Fitting an antibody to a bacterial HicA toxin

A lysine sits at the end of a strand in this bacterial HicA-family addiction module toxin, just before a glycine-serine turn. In the starting antibody Fv, both chains reach for it. All structures and effects described here are model predictions, with no experiment behind them.

Target: MPKLPHISGREAVRALQKLGFEVARQKGSHIVMKRGSDGCVVPNHPEIKTGTLAGVLRQAGVSADEFIAAL

Starting Fv: VH: QVQLVQSGAEVRKPGASVTVSCKTSGYFFTDYEFVWVRQAPGQGLEWMGVILAPYGDEYFAQKFKGRVTLTRDTSTSTVFMELSSLRSDDTAIYYCARNDIDPEDVRDEDPKLFWGQGTLVTVSS VL: DIVMTQSPLSLPVTPGEAASISCRSSQSLLNLIYPISVDWYLQKPGQSPQLLIYLNSNRDTGVPHRFSGSGSGTEFTLKISRVEAEDVGVYYCMQSVTSYTFGQGTKVEIK

Heavy and light chain residues carry H: and L:, numbered sequentially along each chain; target residues, like that lysine, K27, have no prefix. Each mutant is compared with the baseline, the best design so far.

H:L52->I/H:Y59->S/L:Y100->R is computed to be strongly unfavorable. The original residues rest against P43, H45 and G28, and the mutant has no reliable pose. Losing two aromatic rings may cost packing, but no single replacement can be blamed.

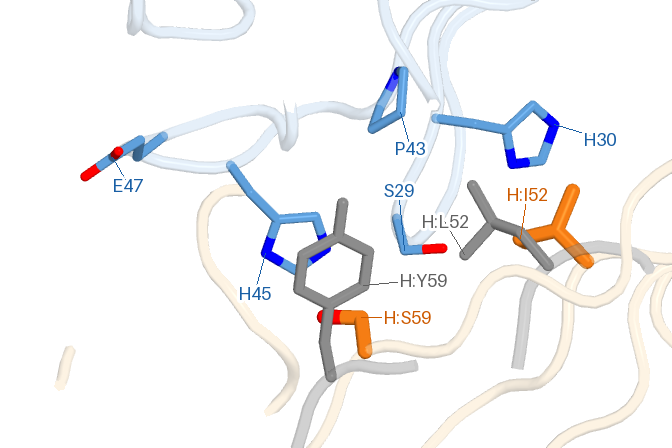
H:L52->I and H:Y59->S, overlaid on the earlier pose near P43 and H45, with old side chains gray, new ones orange and target residues blue. Only one of the repeated predictions is pictured each time, with dashes for its possible hydrogen bonds; a bond that most other predictions lack is treated as absent in the text.

H:P103->R/H:V106->A/H:R107->V/L:S96->Y comes out unfavorable, again without a dependable pose. In the baseline, H:P103 and H:V106 cover the patch around V32, and L:S96 hydrogen-bonds to K27. Removing the like-charge pairing of H:R107 with K34 sounds helpful, but does not rescue this combination.

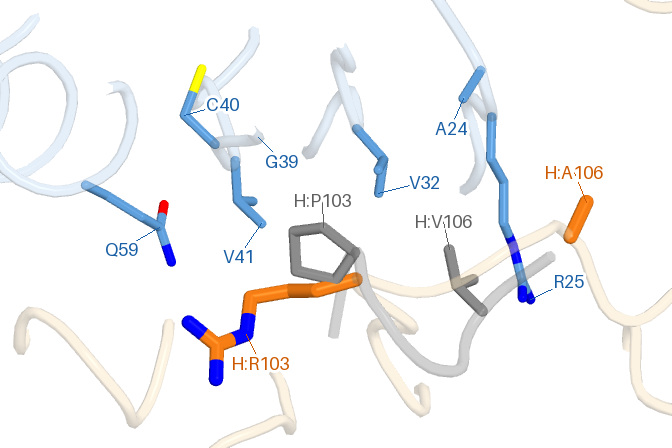
H:P103->R and H:V106->A with R25, V32 and V41.

H:L52->S/H:P54->I/H:N99->H/H:P111->D is computed to be favorable and becomes the baseline. The pose shifts. In CDR-H3, H:D111 forms a salt bridge with R25 where proline packed, and H:H99 trades a hydrogen bond to the K27 backbone for packing on G28. H:S52 gives up P43, while H:I54 only grazes Q59. Charge pairing is a plausible contributor, though not isolated.

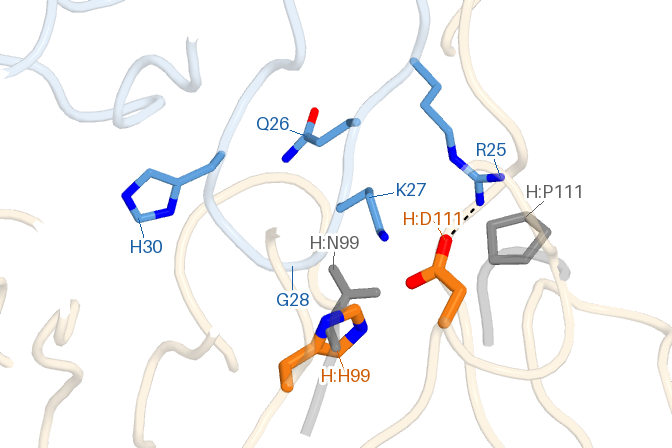
H:P111->D and H:N99->H with R25, K27 and G28.

For H:S52->G/H:D57->T/H:D102->E/L:Y100->F, the prediction is strongly unfavorable. Previously H:D57 lay against T52 and the H:D102 backbone bonded to K27; the other two made marginal contact. With no trustworthy new pose, the cause stays open.

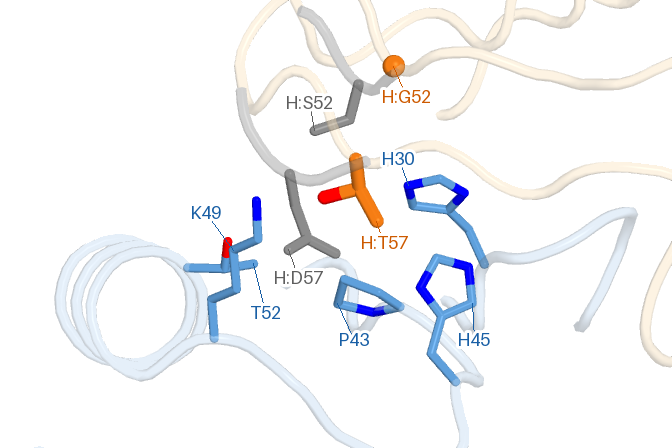
H:D57->T and H:S52->G with H30, P43 and T52.

H:E58->D/H:D100->N/H:D102->S is computed to be favorable, and all three are kept. The shorter H:D58 preserves the salt bridge to K49, H:S102 preserves the backbone bond to K27, and H:N100 surrenders a salt bridge to K27. The contacts do not explain the gain; perhaps the very acidic CDR-H3 benefits from less internal repulsion.

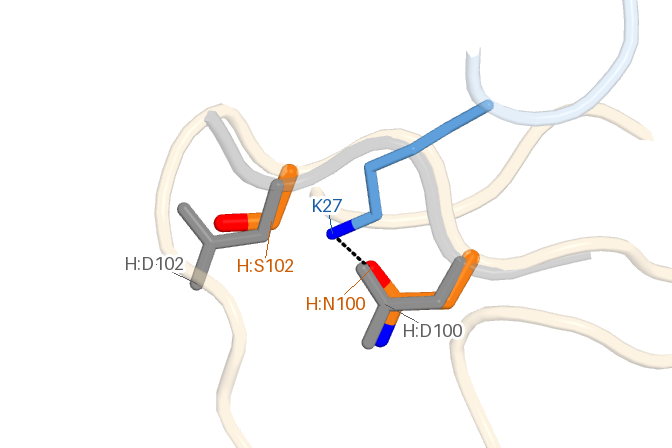
H:D102->S and H:D100->N beside K27.

L:Y34->F is computed to be neutral, so the baseline stands. This CDR-L1 tyrosine only brushes R25 and Q26, and phenylalanine brushes R25. The hydroxyl appears dispensable.

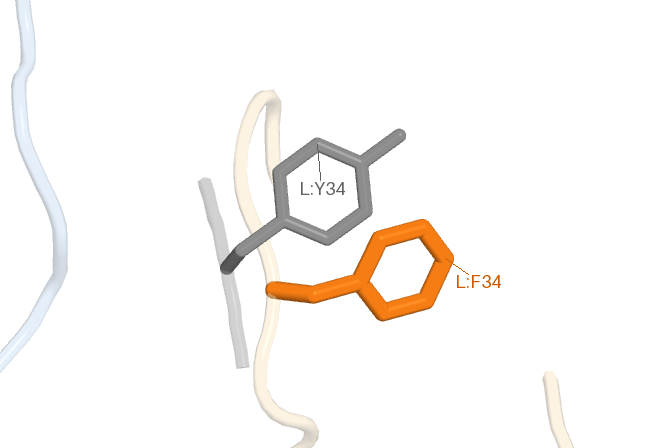
L:Y34->F, with no target residue near enough to draw.

The model finds H:S52->R/H:P103->L/H:D105->L/L:S99->A strongly unfavorable. H:L105 exchanges salt bridges with R25 and K27 for packing, H:L103 spreads over G39 to V41, and L:A99 stays peripheral. H:R52 bonds to the V41 backbone while H:Y55 loses its hold there. The added packing probably cannot repay the lost charge pairs and tyrosine contacts.

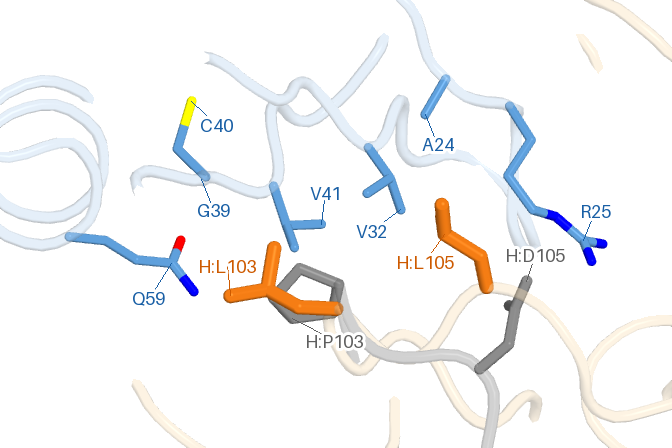
H:P103->L and H:D105->L with R25, V32 and V41.

H:S52->N/H:Y59->K/H:D105->E is computed to be unfavorable. H:E105 retains the charge but neither salt bridge, which suggests that geometry matters too. H:N52 finds no stable partner, H:K59 keeps H45 but loses P46, and the H:D58 bridge to K49 disappears.

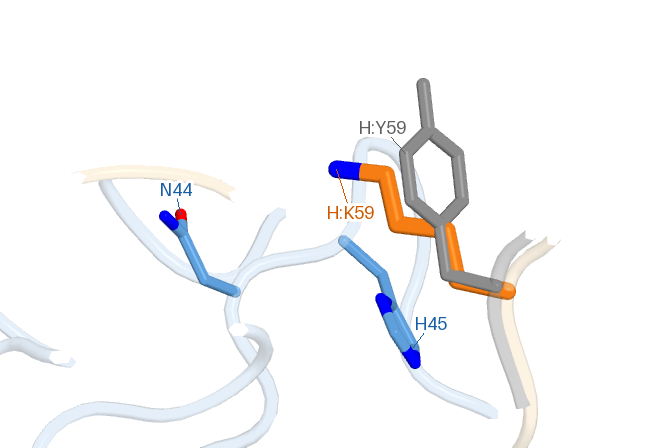
H:Y59->K near N44 and H45, with the old binder overlaid on the new pose.

H:E33->Q, alone, has an unfavorable predicted effect. Glutamine in CDR-H1 keeps the hydrogen bonds to S29 and H30 but stops packing on S29, and H:S102 loses its bond to K27. A carboxylate may simply be the better hydrogen-bond acceptor at this turn.

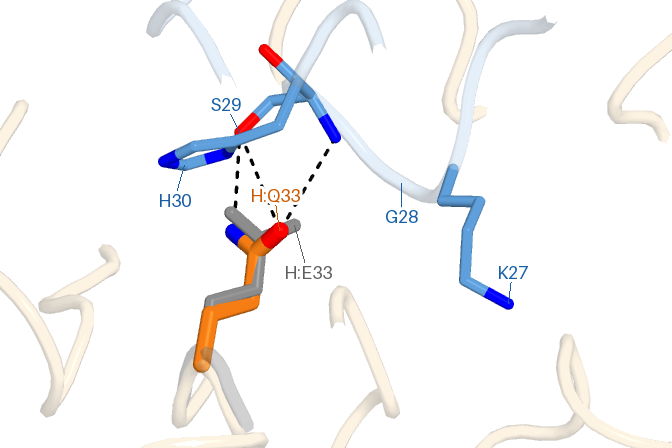
H:E33->Q with G28, S29 and H30.

H:E33->S/H:D111->W/L:V97->D is also computed to be unfavorable. Serine seems too short to hold S29 and H30, tryptophan lies against R25 without pairing its charge, and L:D97 keeps the backbone bond to Q26 but not N44. Losing the two heavy-chain acids is a likely cost.

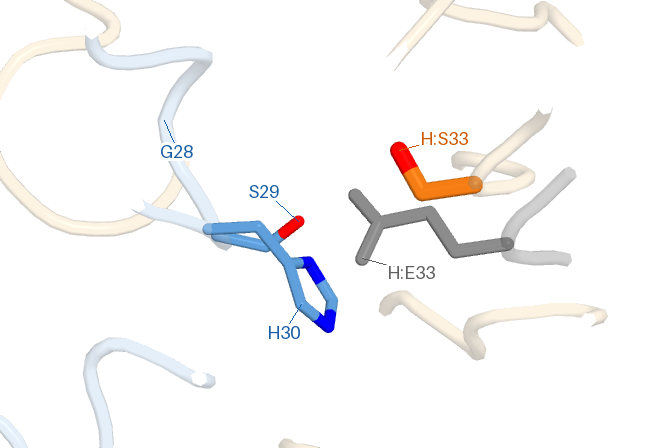
H:E33->S with G28, S29 and H30.

With H:I54->F/L:I33->P/L:P35->S, the computed effect is unfavorable. L:P33 touches V23 in place of the isoleucine's Q26 and I31, while the other two sites remain marginal. Moving a proline may reshape CDR-L1; H:P103 also loses a backbone bond to K34.

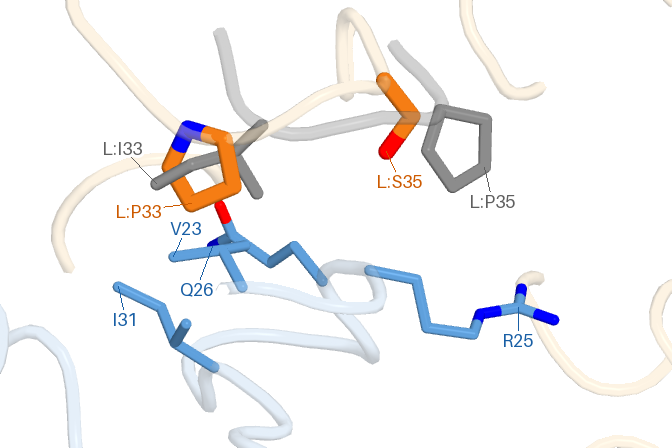
L:I33->P and L:P35->S with V23, Q26 and I31.

L:T98->G is computed to be favorable and joins the baseline. Threonine barely reaches N44; glycine lies loosely near Q26, S29, N44 and H45, and neighboring L:V97 loses its backbone bonds to Q26 and N44. Contacts do not account for the gain, but glycine may let CDR-L3 relax.

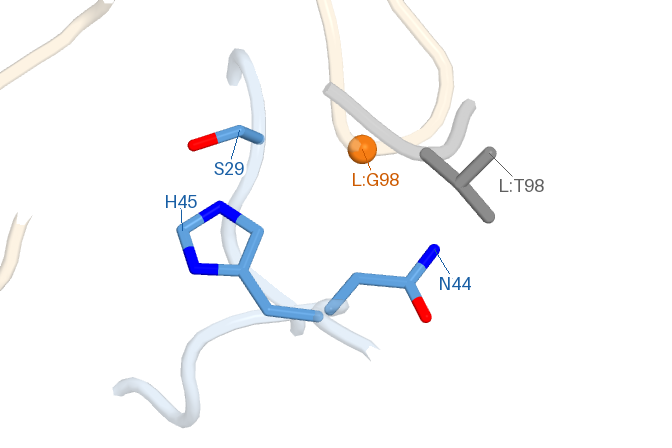
L:T98->G with S29, N44 and H45.

H:S52->L/L:N31->L/L:P35->Q gives a strongly unfavorable prediction. Each new side chain makes a firmer contact: H:L52 with H30, L:L31 with Q26, and L:Q35 with the Q26 backbone. Yet H:Y55 stops packing on V41 and P43, and H:E33 on S29. The extra bulk may displace more useful contacts.

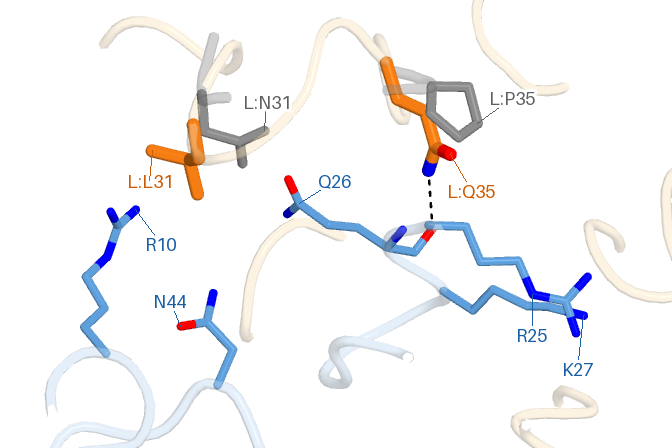
L:P35->Q and L:N31->L with R25, Q26 and K27.

H:E104->F/H:L113->M/L:Y100->H is computed to be favorable, making a new baseline. H:F104 gives up a backbone bond to K27 and skims R25, K34 and S37; L:H100 skims S29, and H:M113 has no lasting contact. The benefit may be indirect, since the pose shifts and H:V50, H:S52 and H:H99 settle against S29, H30 and K27, respectively.

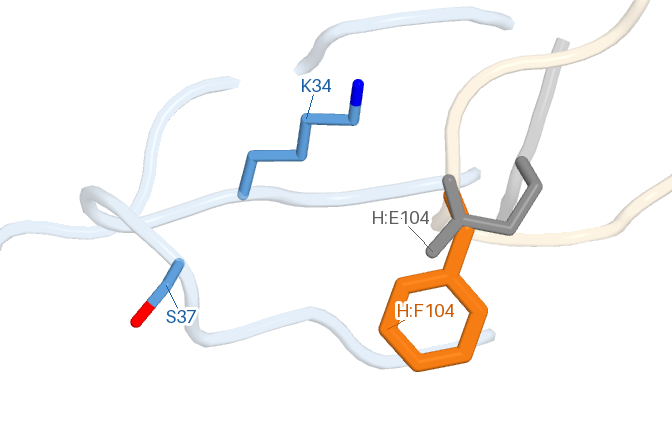
H:E104->F near K34 and S37.

H:N100->G/H:D111->S/L:Y54->H/L:H100->K is computed to be strongly unfavorable. H:S111 offers only a backbone bond to K27 where aspartate bridged both R25 and K27, and H:G100 loses a backbone bond to R25. L:H54 still packs on K27, and L:K100 hardly engages. Removing an acid while adding a base probably suits this positive surface poorly.

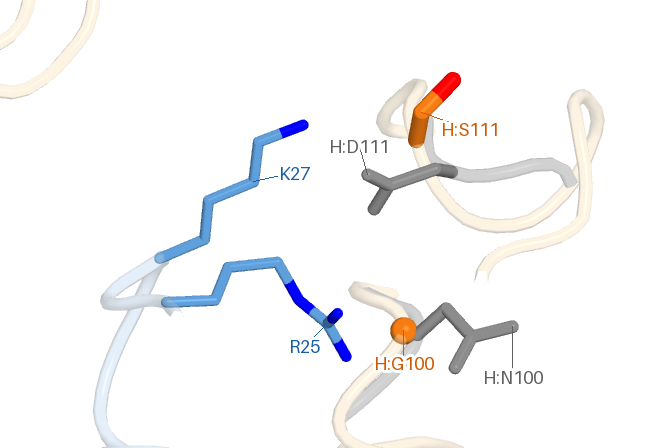
H:D111->S and H:N100->G with R25 and K27.

L:Y54->F makes essentially no computed difference and is not kept. Either ring at this framework position packs on K27. The salt bridge from L:D60 to K27 disappears without an evident net penalty.

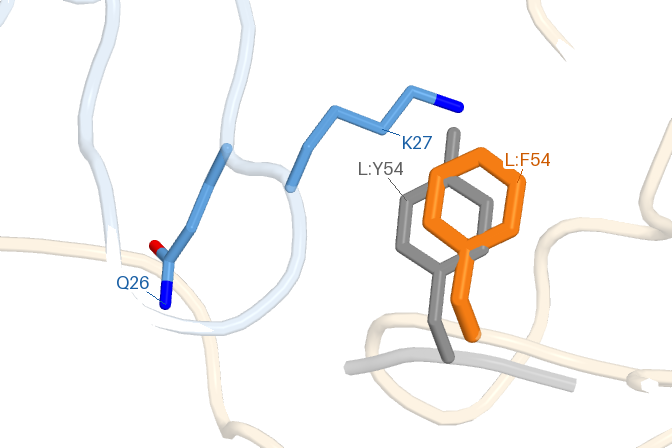
L:Y54->F beside Q26 and K27.

For H:Y59->H/H:I101->P/H:V106->S, the computed outcome is strongly unfavorable, with no convincing pose. In the baseline, H:Y59 covers H45 and P46, H:I101 covers H30 and V41, and H:V106 scarcely meets R25. Proline could both remove packing and distort CDR-H3, though its share is unknown.

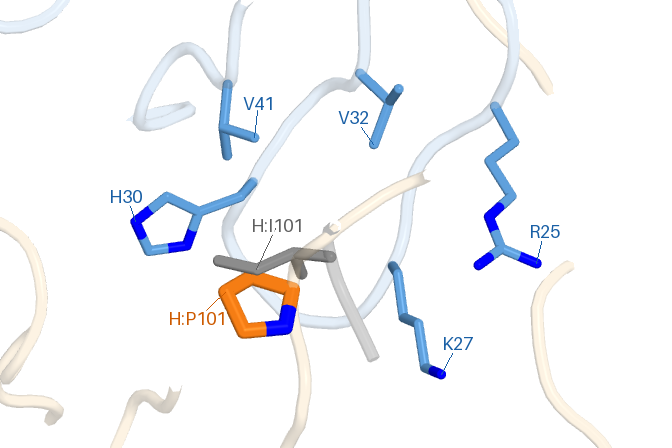
H:I101->P with H30, V32 and V41.

H:Y59->F/H:F104->A/H:V106->I/L:Y54->D is computed to be neutral, leaving the baseline unchanged. H:F59 preserves the packing on H45 and P46, H:A104 stays marginal, and H:I106 now packs on R25. L:D54 gains a salt bridge to K27 as L:D60 loses one, so one acid seems merely to stand in for another.

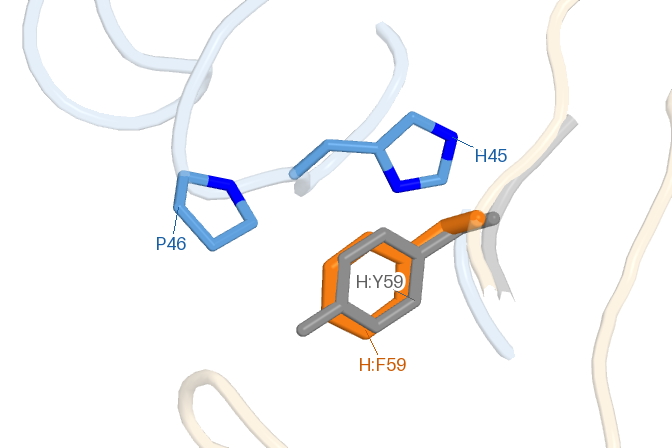
H:Y59->F with H45 and P46.

The best design combines H:L52->S/H:P54->I/H:E58->D/H:N99->H/H:D100->N/H:D102->S/H:E104->F/H:P111->D/H:L113->M with L:T98->G/L:Y100->H. It is computed to be far more favorable than the start, with a confidently modelled interface.

Final Fv: VH: QVQLVQSGAEVRKPGASVTVSCKTSGYFFTDYEFVWVRQAPGQGLEWMGVISAIYGDDYFAQKFKGRVTLTRDTSTSTVFMELSSLRSDDTAIYYCARHNISPFDVRDEDDKMFWGQGTLVTVSS VL: DIVMTQSPLSLPVTPGEAASISCRSSQSLLNLIYPISVDWYLQKPGQSPQLLIYLNSNRDTGVPHRFSGSGSGTEFTLKISRVEAEDVGVYYCMQSVGSHTFGQGTKVEIK

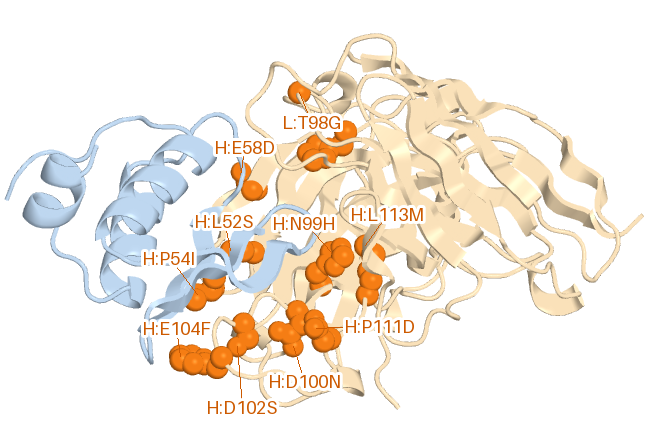
The final complex, with the target pale blue, the binder pale orange and side chains that differ from the start as orange spheres.

The predictions favor well-placed acids against this target's basic residues: H:D111 at R25 and K27, H:D105 at K34, H:D58 at K49 and L:D60 at K27. More acid is not automatically better, since the favorable mutants also shed acids from H:100, H:102 and H:104. At S29 and H30, glutamate at H:33 is preferred even to glutamine, the clearest isolated evidence for charge.

Packing carries much of the rest. H:Y55 lies across V41, P43 and the helix bearing T52, G55 and V56, and hydrogen-bonds to Q59, though it is never itself replaced. H:D57 bonds to H30 and H45. The predictions favor a tyrosine or phenylalanine ring at H:59 over H45 and P46, nonpolar H:I101 and H:P103 by V41, and glycine at L:98. They argue against stripping the acids from H:33, H:105 or H:111, and against bulk at H:52, where serine accompanies the best designs. Most of these preferences come from grouped replacements, and a new contact deserves caution whenever it displaces H:Y55.